The target is a DNA-binding transcriptional regulator of the MarR family.

Target sequence: MNETTVIGSTFEISQRILLMLNTLSDMQLDEHQIAAIDFISIYAADFNILDENLHGYGNYRFSEYPARKTLISNALKQLILCRYVTLAANSSGFTYAITDSGKAFIHKIHNNYAKEYAIAVKAVIGQFEGADFKDMYQEIIRIINLSTKEMTLNE

Starting binder: SVVKKAKRLIEKAFENPDDKEKAIKALQELAKILFNYIFDDGKKKKAYKSLSKKYDKLTEELEEKFFN

The predicted pose of the binder on its target:
């Protein structure tokens, strides 16, 4: 059951990242921004950004953020190996961008999930201008803590 | 057929163990096949999730081979 899945494969995460970087091709994103955008995008209803969660409403979905962060690095390594993503050193540290080869790959992919994920990514960036990691992280922590507090206080 | 094609591409990635470019091309073709199926809400999703785990192991092996 997809609603009970906490962690996907590194490949699955890598393909969402590639979709994200294609959607946001005018932005330079670091690893922390990528992890935050992905988490909010797949659970956008929990953040009052969209009407539905792309990845459902499983009881342990909020524990995914720490585990998903550890997988983002490996997913980026896969994308760099395949030459779909490059990294750059700049004043904000290491950032990642899609290559022309990665864009060509994504343009050949046509399925409903990819379309819905791209819509979610755009909606998240609309809510968090400039992909400000501090703002996204504070909101992620607020939602996680609120869910934990409500569960503890009600029982 | 699609599963058989995916298995053949996995084999091709290691066919020439010293040919990094050929291995990368095989990974790219395998990624194309898997992407179209693992995110679809179809009945074959579990089989293609299993293949994505094999993709992960293959990339780990190639990274160790060519970048260690």
């Amino acid at each position: 059951m997809n609603e009970t899945t906490v962690i996907g494969s590194t490949f699955e995460i890598s393909q969402r990242i590639l979709l994200m970087l294609n959607t946001l091709s005018d932005m330079q994103l670091d690893e922390h921004q990528i992890a935050a955008i992905d988490f909010i995008s797949i659970y956008a209803a929990d953040f009052n950004i969209l009407d539905e969660n792309l990845h459902g409403y499983g009881n342990y979905r909020f524990s995914e953020y720490p585990a998903r962060k550890t997988l983002i690095s490996n997913a980026l390594k896969q994308l760099i190996l395949c030459r779909y993503v490059t990294l750059a050193a700049n004043s904000s540290g290491f950032t990642y961008a899609i290559t022309d080869s990665g864009k060509a790959f994504i343009h050949k992919i046509h399925n409903n999930y990819a379309k819905e994920y791209a819509i979610a990514v755009k909606a998240v960036i609309g809510q968090f201008e400039g992909a400000d990691f501090k703002d996204m992280y504070q909101e992620i922590i607020r939602i996680i803590n609120l869910s934990t507090k409500e569960m503890t206080l009600n029982e | 057929s699609v599963v058989k094609k995916a298995k053949r591409l996995i084999e091709k990635a290691f066919e020439n163990p010293d040919d990094k470019e050929k291995a990368i091309k095989a990974l790219q073709e395998l990624a194309k096949i898997l992407f179209n199926y693992i995110f679809d809400d179809g009945k074959k999703k579990k089989a293609y999730k299993s293949l994505s785990k094999k993709y992960d192991k293959l990339t780990e092996e190639l990274e160790e081979k060519f970048f260690n």

All structures and binding effects here are model predictions, and experiments might show something different.

The first candidate puts histidine in place of the binder's Phe35 and aspartate in place of its Tyr55, and predicted binding is greatly reduced. Phe35, in the second helix, lies against the target's Gln15, Leu19, Phe105 and Ile109, while Tyr55, in the third, rests on the target's Phe11 and Gln78. The mutant has no reliable bound structure. Putting polar side chains on this largely greasy surface is a plausible cause, and the starting binder remains the working design.

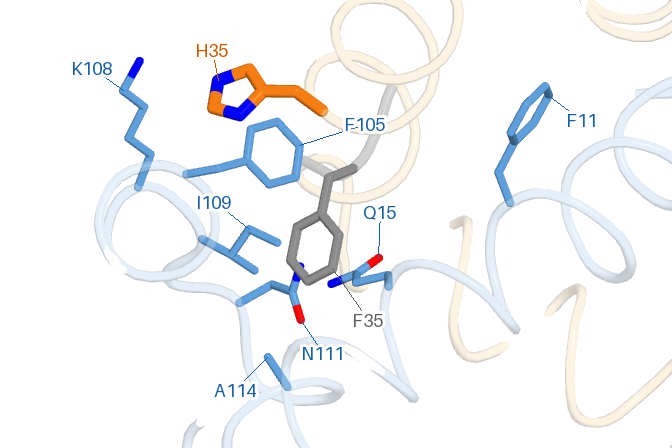
Histidine in place of binder Phe35 near target Phe11, Gln15, Phe105 and Ile109, with the old side chain gray, the new one orange and target residues blue. The close-ups each come from a single predicted structure, whose polar contacts are dashed; a bond that most other predictions lack is treated as absent in the text.

Next come arginine in place of Lys20 and serine in place of Gln28, both in the second helix, and the result is modelled as a much looser binder. Arginine keeps a positive charge beside the target's Arg83. Gln28 hydrogen-bonds to the backbone of target Cys82 and leans on Tyr84, whereas the shorter serine only hydrogen-bonds to Tyr84. Binder Leu27 also loses touch with Cys82, so a weaker hold on this patch may be the problem.

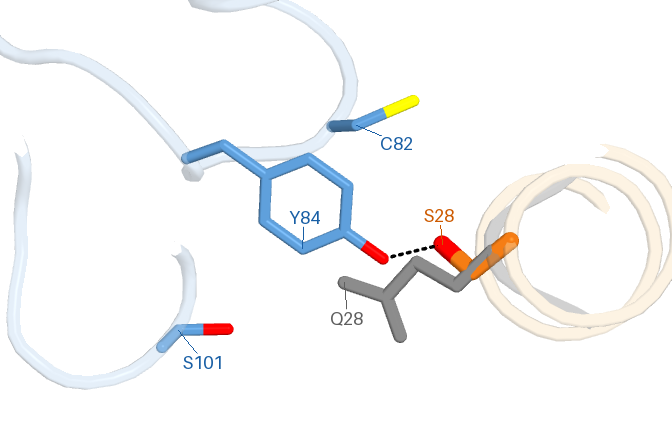
Serine in place of binder Gln28, with target Cys82, Tyr84 and Ser101.

For leucine in place of Asn36 and tyrosine in place of Lys45, the computed verdict is much worse binding. In the second helix, Leu36 settles against the target's Ile109, which asparagine only grazes. In the third, Tyr45 hydrogen-bonds to the target's Glu12, where lysine has no lasting partner. Both look like gains, so the contacts don't explain the loss.

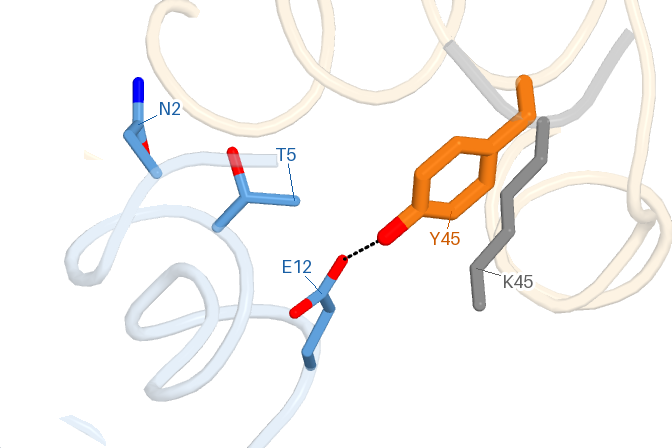
Tyrosine in place of binder Lys45, with target Asn2, Thr5 and Glu12.

With tyrosine in place of both Gln28 and Phe35, the predicted association deteriorates sharply. No trustworthy complex emerges. Tyrosine at 28 lacks the amide that bonds to the target's Cys82 backbone, and at 35 it brings a hydroxyl toward the target's Leu19, Phe105 and Ile109. Either could be responsible.

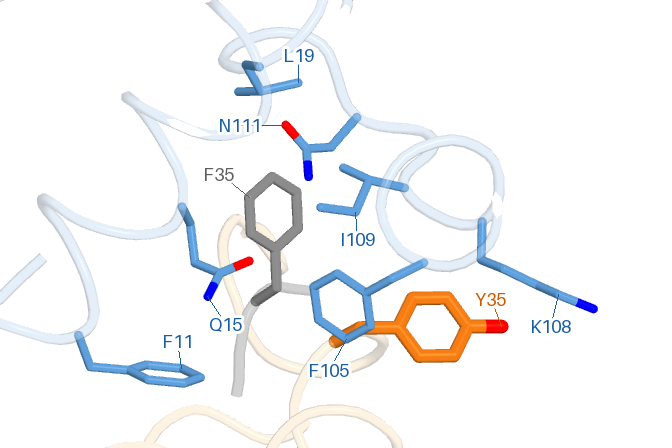
Tyrosine in place of binder Phe35, with target Gln15, Leu19, Phe105 and Ile109.

Arginine in place of Lys49 and isoleucine in place of Ser52, both in the third helix, come out as a predicted gain. Ser52 hydrogen-bonds to the target's Ser9 and touches Phe11. Isoleucine gives up that bond but offers the Phe11 ring a larger nonpolar surface, which may be the better trade. Arg49 only brushes the target's Thr5 and Glu12, whereas lysine forms a salt bridge with Glu12. Both mutations enter the working design.

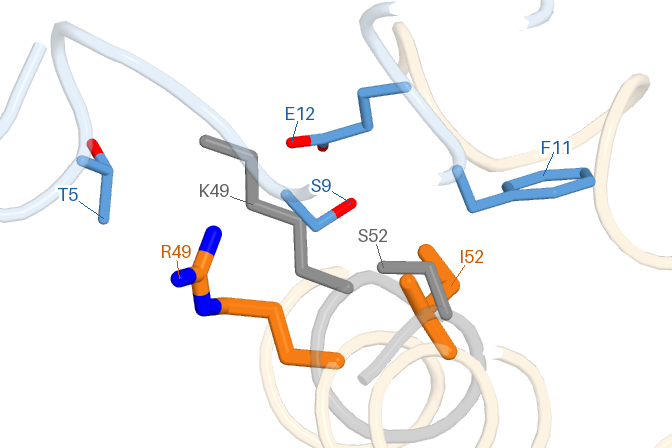
Isoleucine in place of binder Ser52 and arginine in place of Lys49, with target Thr5, Ser9, Phe11 and Glu12.

After histidine in place of Leu27 and asparagine in place of Ile38, expected binding drops steeply. Leu27, in the second helix, covers the target's Leu81 and Cys82, and Ile38, in the following loop, meets the target's Phe11, Glu12 and Gln15. The candidate finds no convincing position on the target, perhaps because nonpolar contacts are weakened at both sites.

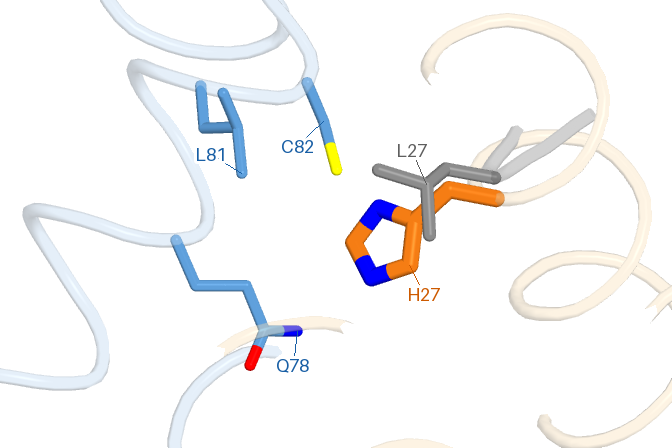
Histidine in place of binder Leu27, with target Gln78, Leu81 and Cys82.

The next candidate carries valine in place of Phe35 and leucine in place of Tyr55, and it is predicted to bind far more loosely than the working design. Val35 still touches the target's Gln15, Phe105 and Ile109 but falls short of Leu19, which binder Phe39 now contacts. Leu55 keeps the target's Phe11 and loses Gln78. Being hydrophobic is apparently not enough at this pair of positions, where size and shape probably matter too.

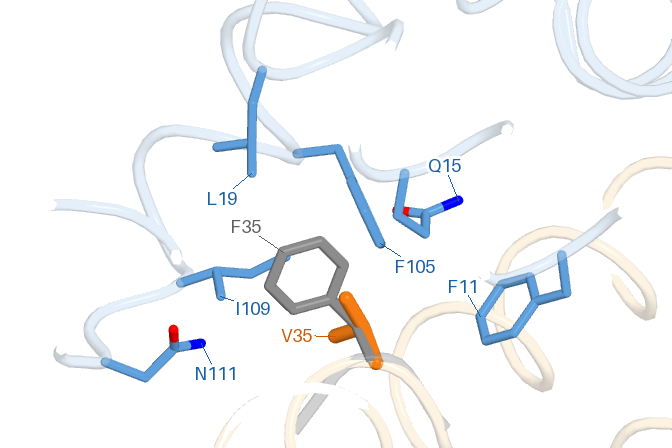
Valine in place of binder Phe35, with target Gln15, Leu19, Phe105 and Ile109.

With glutamate in place of Tyr37 and lysine in place of Arg49, the computed verdict is steady binding. Position 37, in the second helix, has no persistent target contact with either side chain, and Lys49 makes none here. Since returning to lysine costs little in this setting, Ile52 looks like the likelier source of the earlier gain. The working design keeps Tyr37 and Arg49.

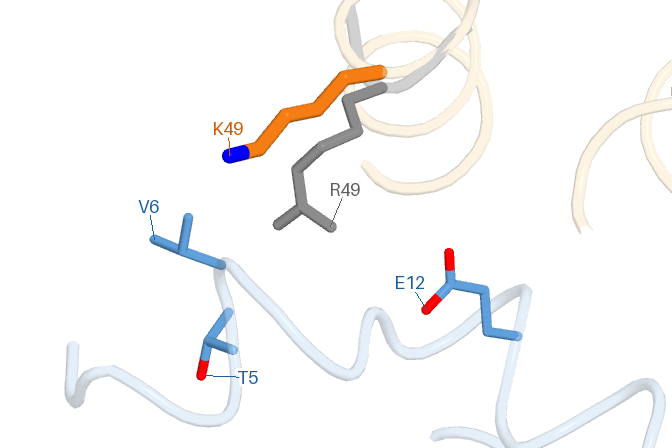
Lysine in place of binder Arg49, with target Thr5, Val6 and Glu12.

With tryptophan in place of Ile24 and arginine in place of Glu63, the modelled association weakens severely. Ile24, in the second helix, sits on the target's Cys82. Glu63, in the third, lies along the target's Lys77 and Leu81 and hydrogen-bonds to the Gln78 backbone. There is no dependable structure for the mutant, but tryptophan may be too bulky, and arginine may be repelled by Lys77.

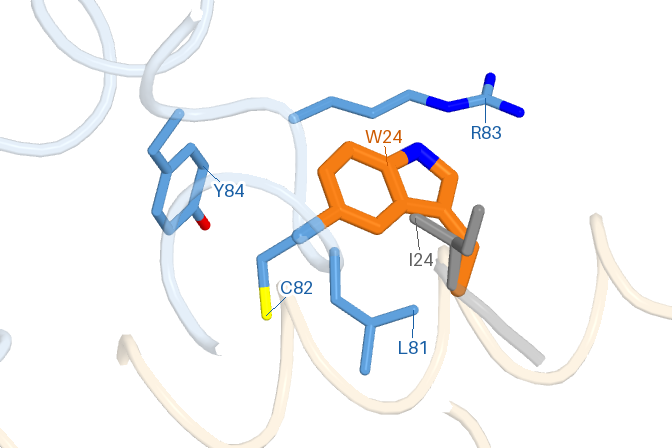
Tryptophan in place of binder Ile24, with target Leu81, Cys82, Arg83 and Tyr84.

Methionine in place of Tyr55 and glutamine in place of Glu63 amount to a large predicted loss. Met55 holds the target's Phe11 but not Gln78, and Gln63 holds Lys77 but neither Gln78 nor Leu81. Binder Asp56 also loses its hydrogen bond to Gln78. The shared theme suggests that engaging this target glutamine matters.

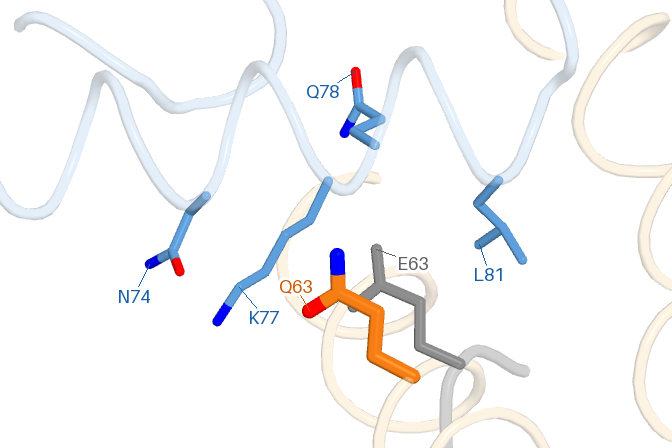
Glutamine in place of binder Glu63, with target Lys77, Gln78 and Leu81.

Computed binding after tyrosine in place of Phe35 and valine in place of Asp56 is far weaker. Asp56, in the third helix, hydrogen-bonds to the backbone of target Thr10 and Phe11 and to Gln78, which a valine side chain cannot do. As with the earlier Tyr35 candidate, the binder's placement becomes uncertain, so the blame can't be divided.

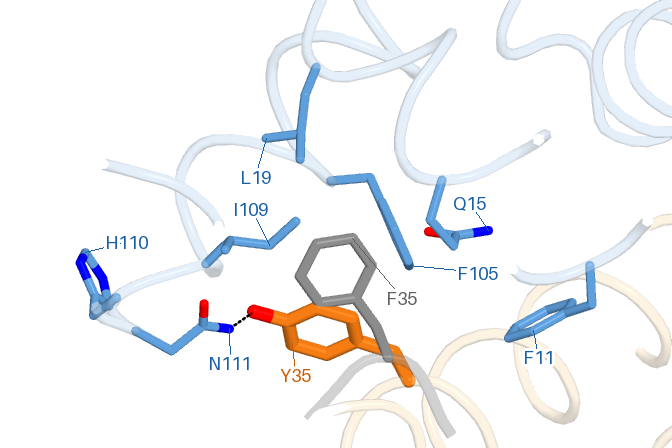
Tyrosine in place of binder Phe35, with target Phe11, Gln15, Leu19 and Ile109.

Tyrosine in place of Phe39 and asparagine in place of Asp56 give what is expected to be a much looser binder. Phe39, in the loop, rests on the target's Tyr113. Asparagine is about the size of Asp56, but it loses the charge and swaps an accepting oxygen for a donor group, which could disrupt the bonds to the target's backbone. No credible complex is available to check that.

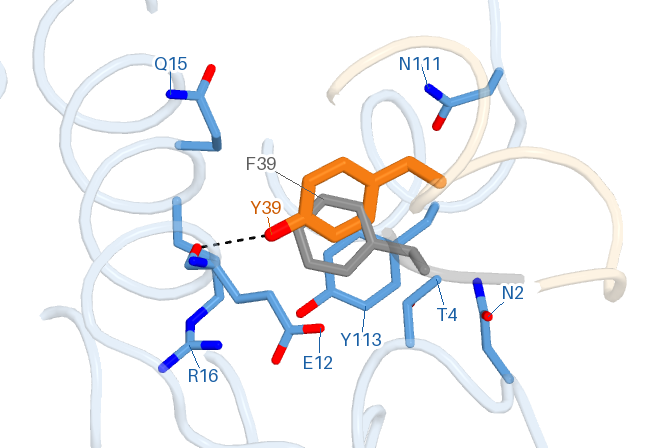
Tyrosine in place of binder Phe39, with target Glu12, Gln15, Arg16 and Tyr113.

For isoleucine in place of Glu63 and leucine in place of Phe67, the predicted verdict is improved binding. At this end of the third helix, Ile63 gives up glutamate's hydrogen bond but fits against the target's Lys77, Gln78 and Leu81. Leu67 keeps phenylalanine's contact with Leu81, and binder Leu62 now joins in. A cluster of aliphatic side chains plausibly suits that target leucine, and both mutations go into the working design.

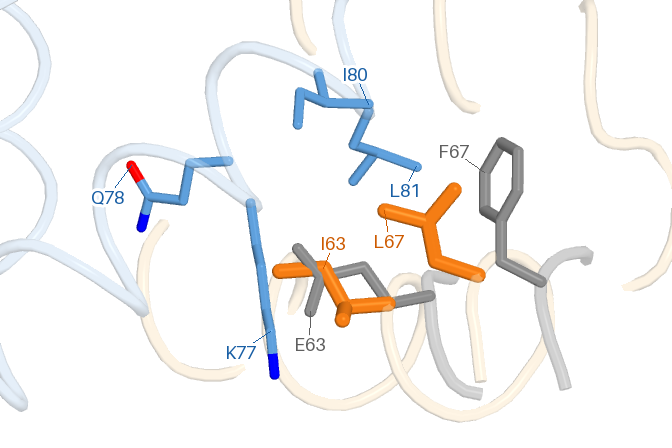
Isoleucine in place of binder Glu63 and leucine in place of Phe67, with target Lys77, Gln78, Ile80 and Leu81.

With arginine in place of Leu27 and lysine in place of Arg49, the predicted association falls off badly. The bound arrangement is left unresolved. Lys49 was tolerated earlier, so suspicion falls on position 27, where arginine, like histidine before it, brings a polar group to a site facing the target's Leu81 and Cys82.

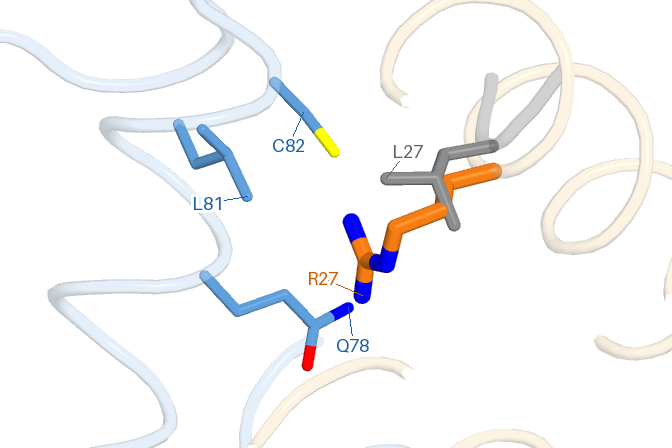
Arginine in place of binder Leu27, with target Gln78, Leu81 and Cys82.

Leucine in place of Lys32 and tyrosine in place of Phe39 register as a computed gain. Lys32, in the second helix, sits close to the like charge of target Lys108. Leucine removes that likely repulsion and nestles against the target's Phe105 and Lys108. Tyr39 keeps the target's Tyr113 but loses Glu12, while binder Phe35 trades Phe105 for Phe11 and gains a backbone hydrogen bond to Asn111. Both mutations join the working design, and the tolerance of Tyr39 here points to Asn56 as the trouble in their earlier pairing.

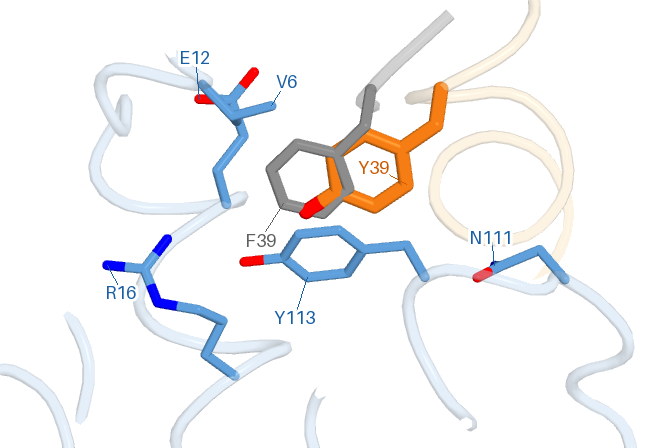
Tyrosine in place of binder Phe39, with target Glu12, Arg16, Asn111 and Tyr113.

After arginine in place of Ile38 and histidine in place of Tyr55, predicted binding is reduced. Ile38 by now only skims the target's Glu12, whereas arginine forms a salt bridge with it and takes over Tyr113 from binder Tyr39. His55 keeps the target's Phe11 but loses Gln78, just as leucine and methionine do. That may outweigh the new salt bridge, and neither mutation is kept.

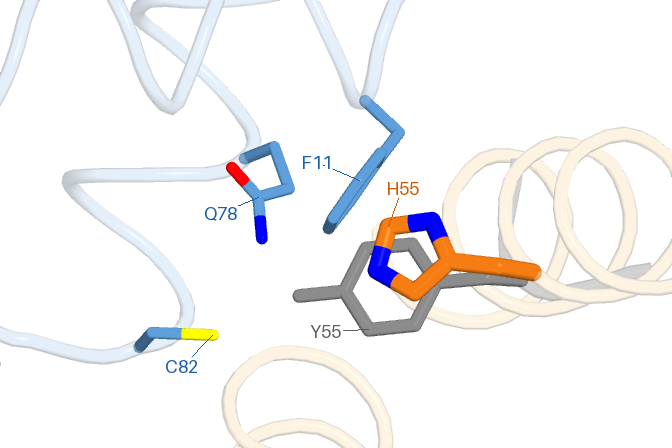
Histidine in place of binder Tyr55, with target Phe11, Gln78 and Cys82.

Methionine in place of Glu21 and glutamine in place of Leu62 yield a binder modelled as far looser than the working design. Glu21, in the second helix, forms a salt bridge with the target's Arg83 that methionine cannot make, and glutamine puts a polar group into the cluster around the target's Leu81. With no well-defined complex, either change could account for the result.

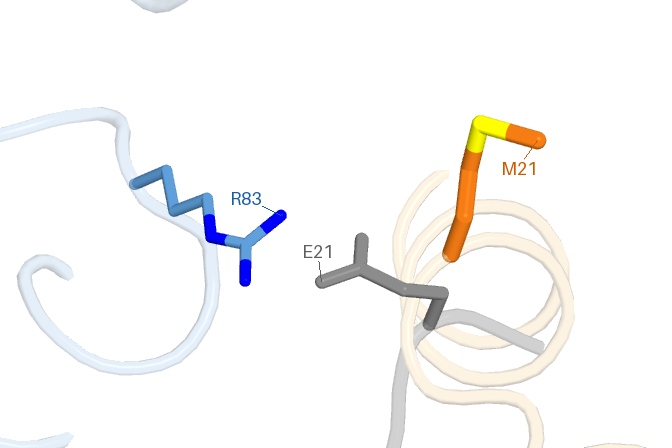
Methionine in place of binder Glu21, laid onto the earlier design's pose, with target Arg83.

The best design overall carries Leu32, Tyr39, Arg49, Ile52, Ile63 and Leu67. It is predicted to bind far better than the starting binder, with a confidently modelled interface.

Final binder: SVVKKAKRLIEKAFENPDDKEKAIKALQELALILFNYIYDDGKKKKAYRSLIKKYDKLTEELIEKFLN

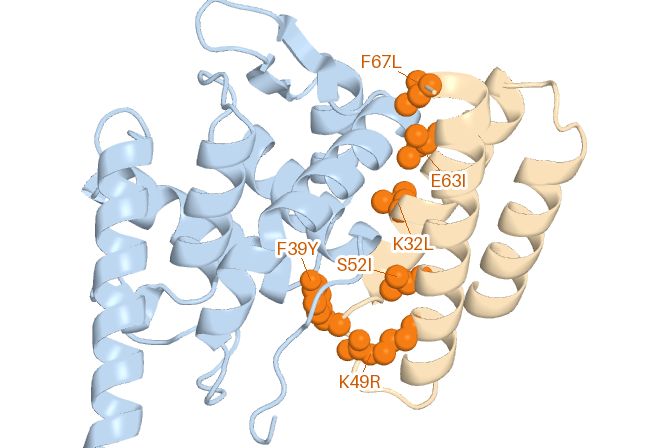
The whole final complex, with the target pale blue, the binder pale orange and side chains that differ from the start as orange spheres.

The predictions favor a binder that covers the target's nonpolar patches with its second and third helices. Target Phe11 is surrounded by binder Leu34, Phe35, Ile52 and Tyr55. The patch at target Leu81 and Cys82 suits aliphatic side chains at binder positions 24, 27, 62, 63 and 67. Target Phe105 and Lys108 appear to suit leucine at 32, and target Tyr113 takes an aromatic ring at 39. Every candidate that replaces Phe35 or Tyr55 fares worse, so both are best kept.

The favored designs also retain specific polar contacts: binder Asp56 with the target's Thr10 and Phe11 backbone, Asp56 and Thr59 with target Gln78, Gln28 with the target's Cys82 backbone, and Glu21 with target Arg83. Positions 37 and 49 look more forgiving. Because the mutations come in pairs, each rule is an inference, but the predictions argue against polar or charged groups at 27 and 62, extra bulk at 24, replacing Asp56, and changes that loosen the hold on target Gln78.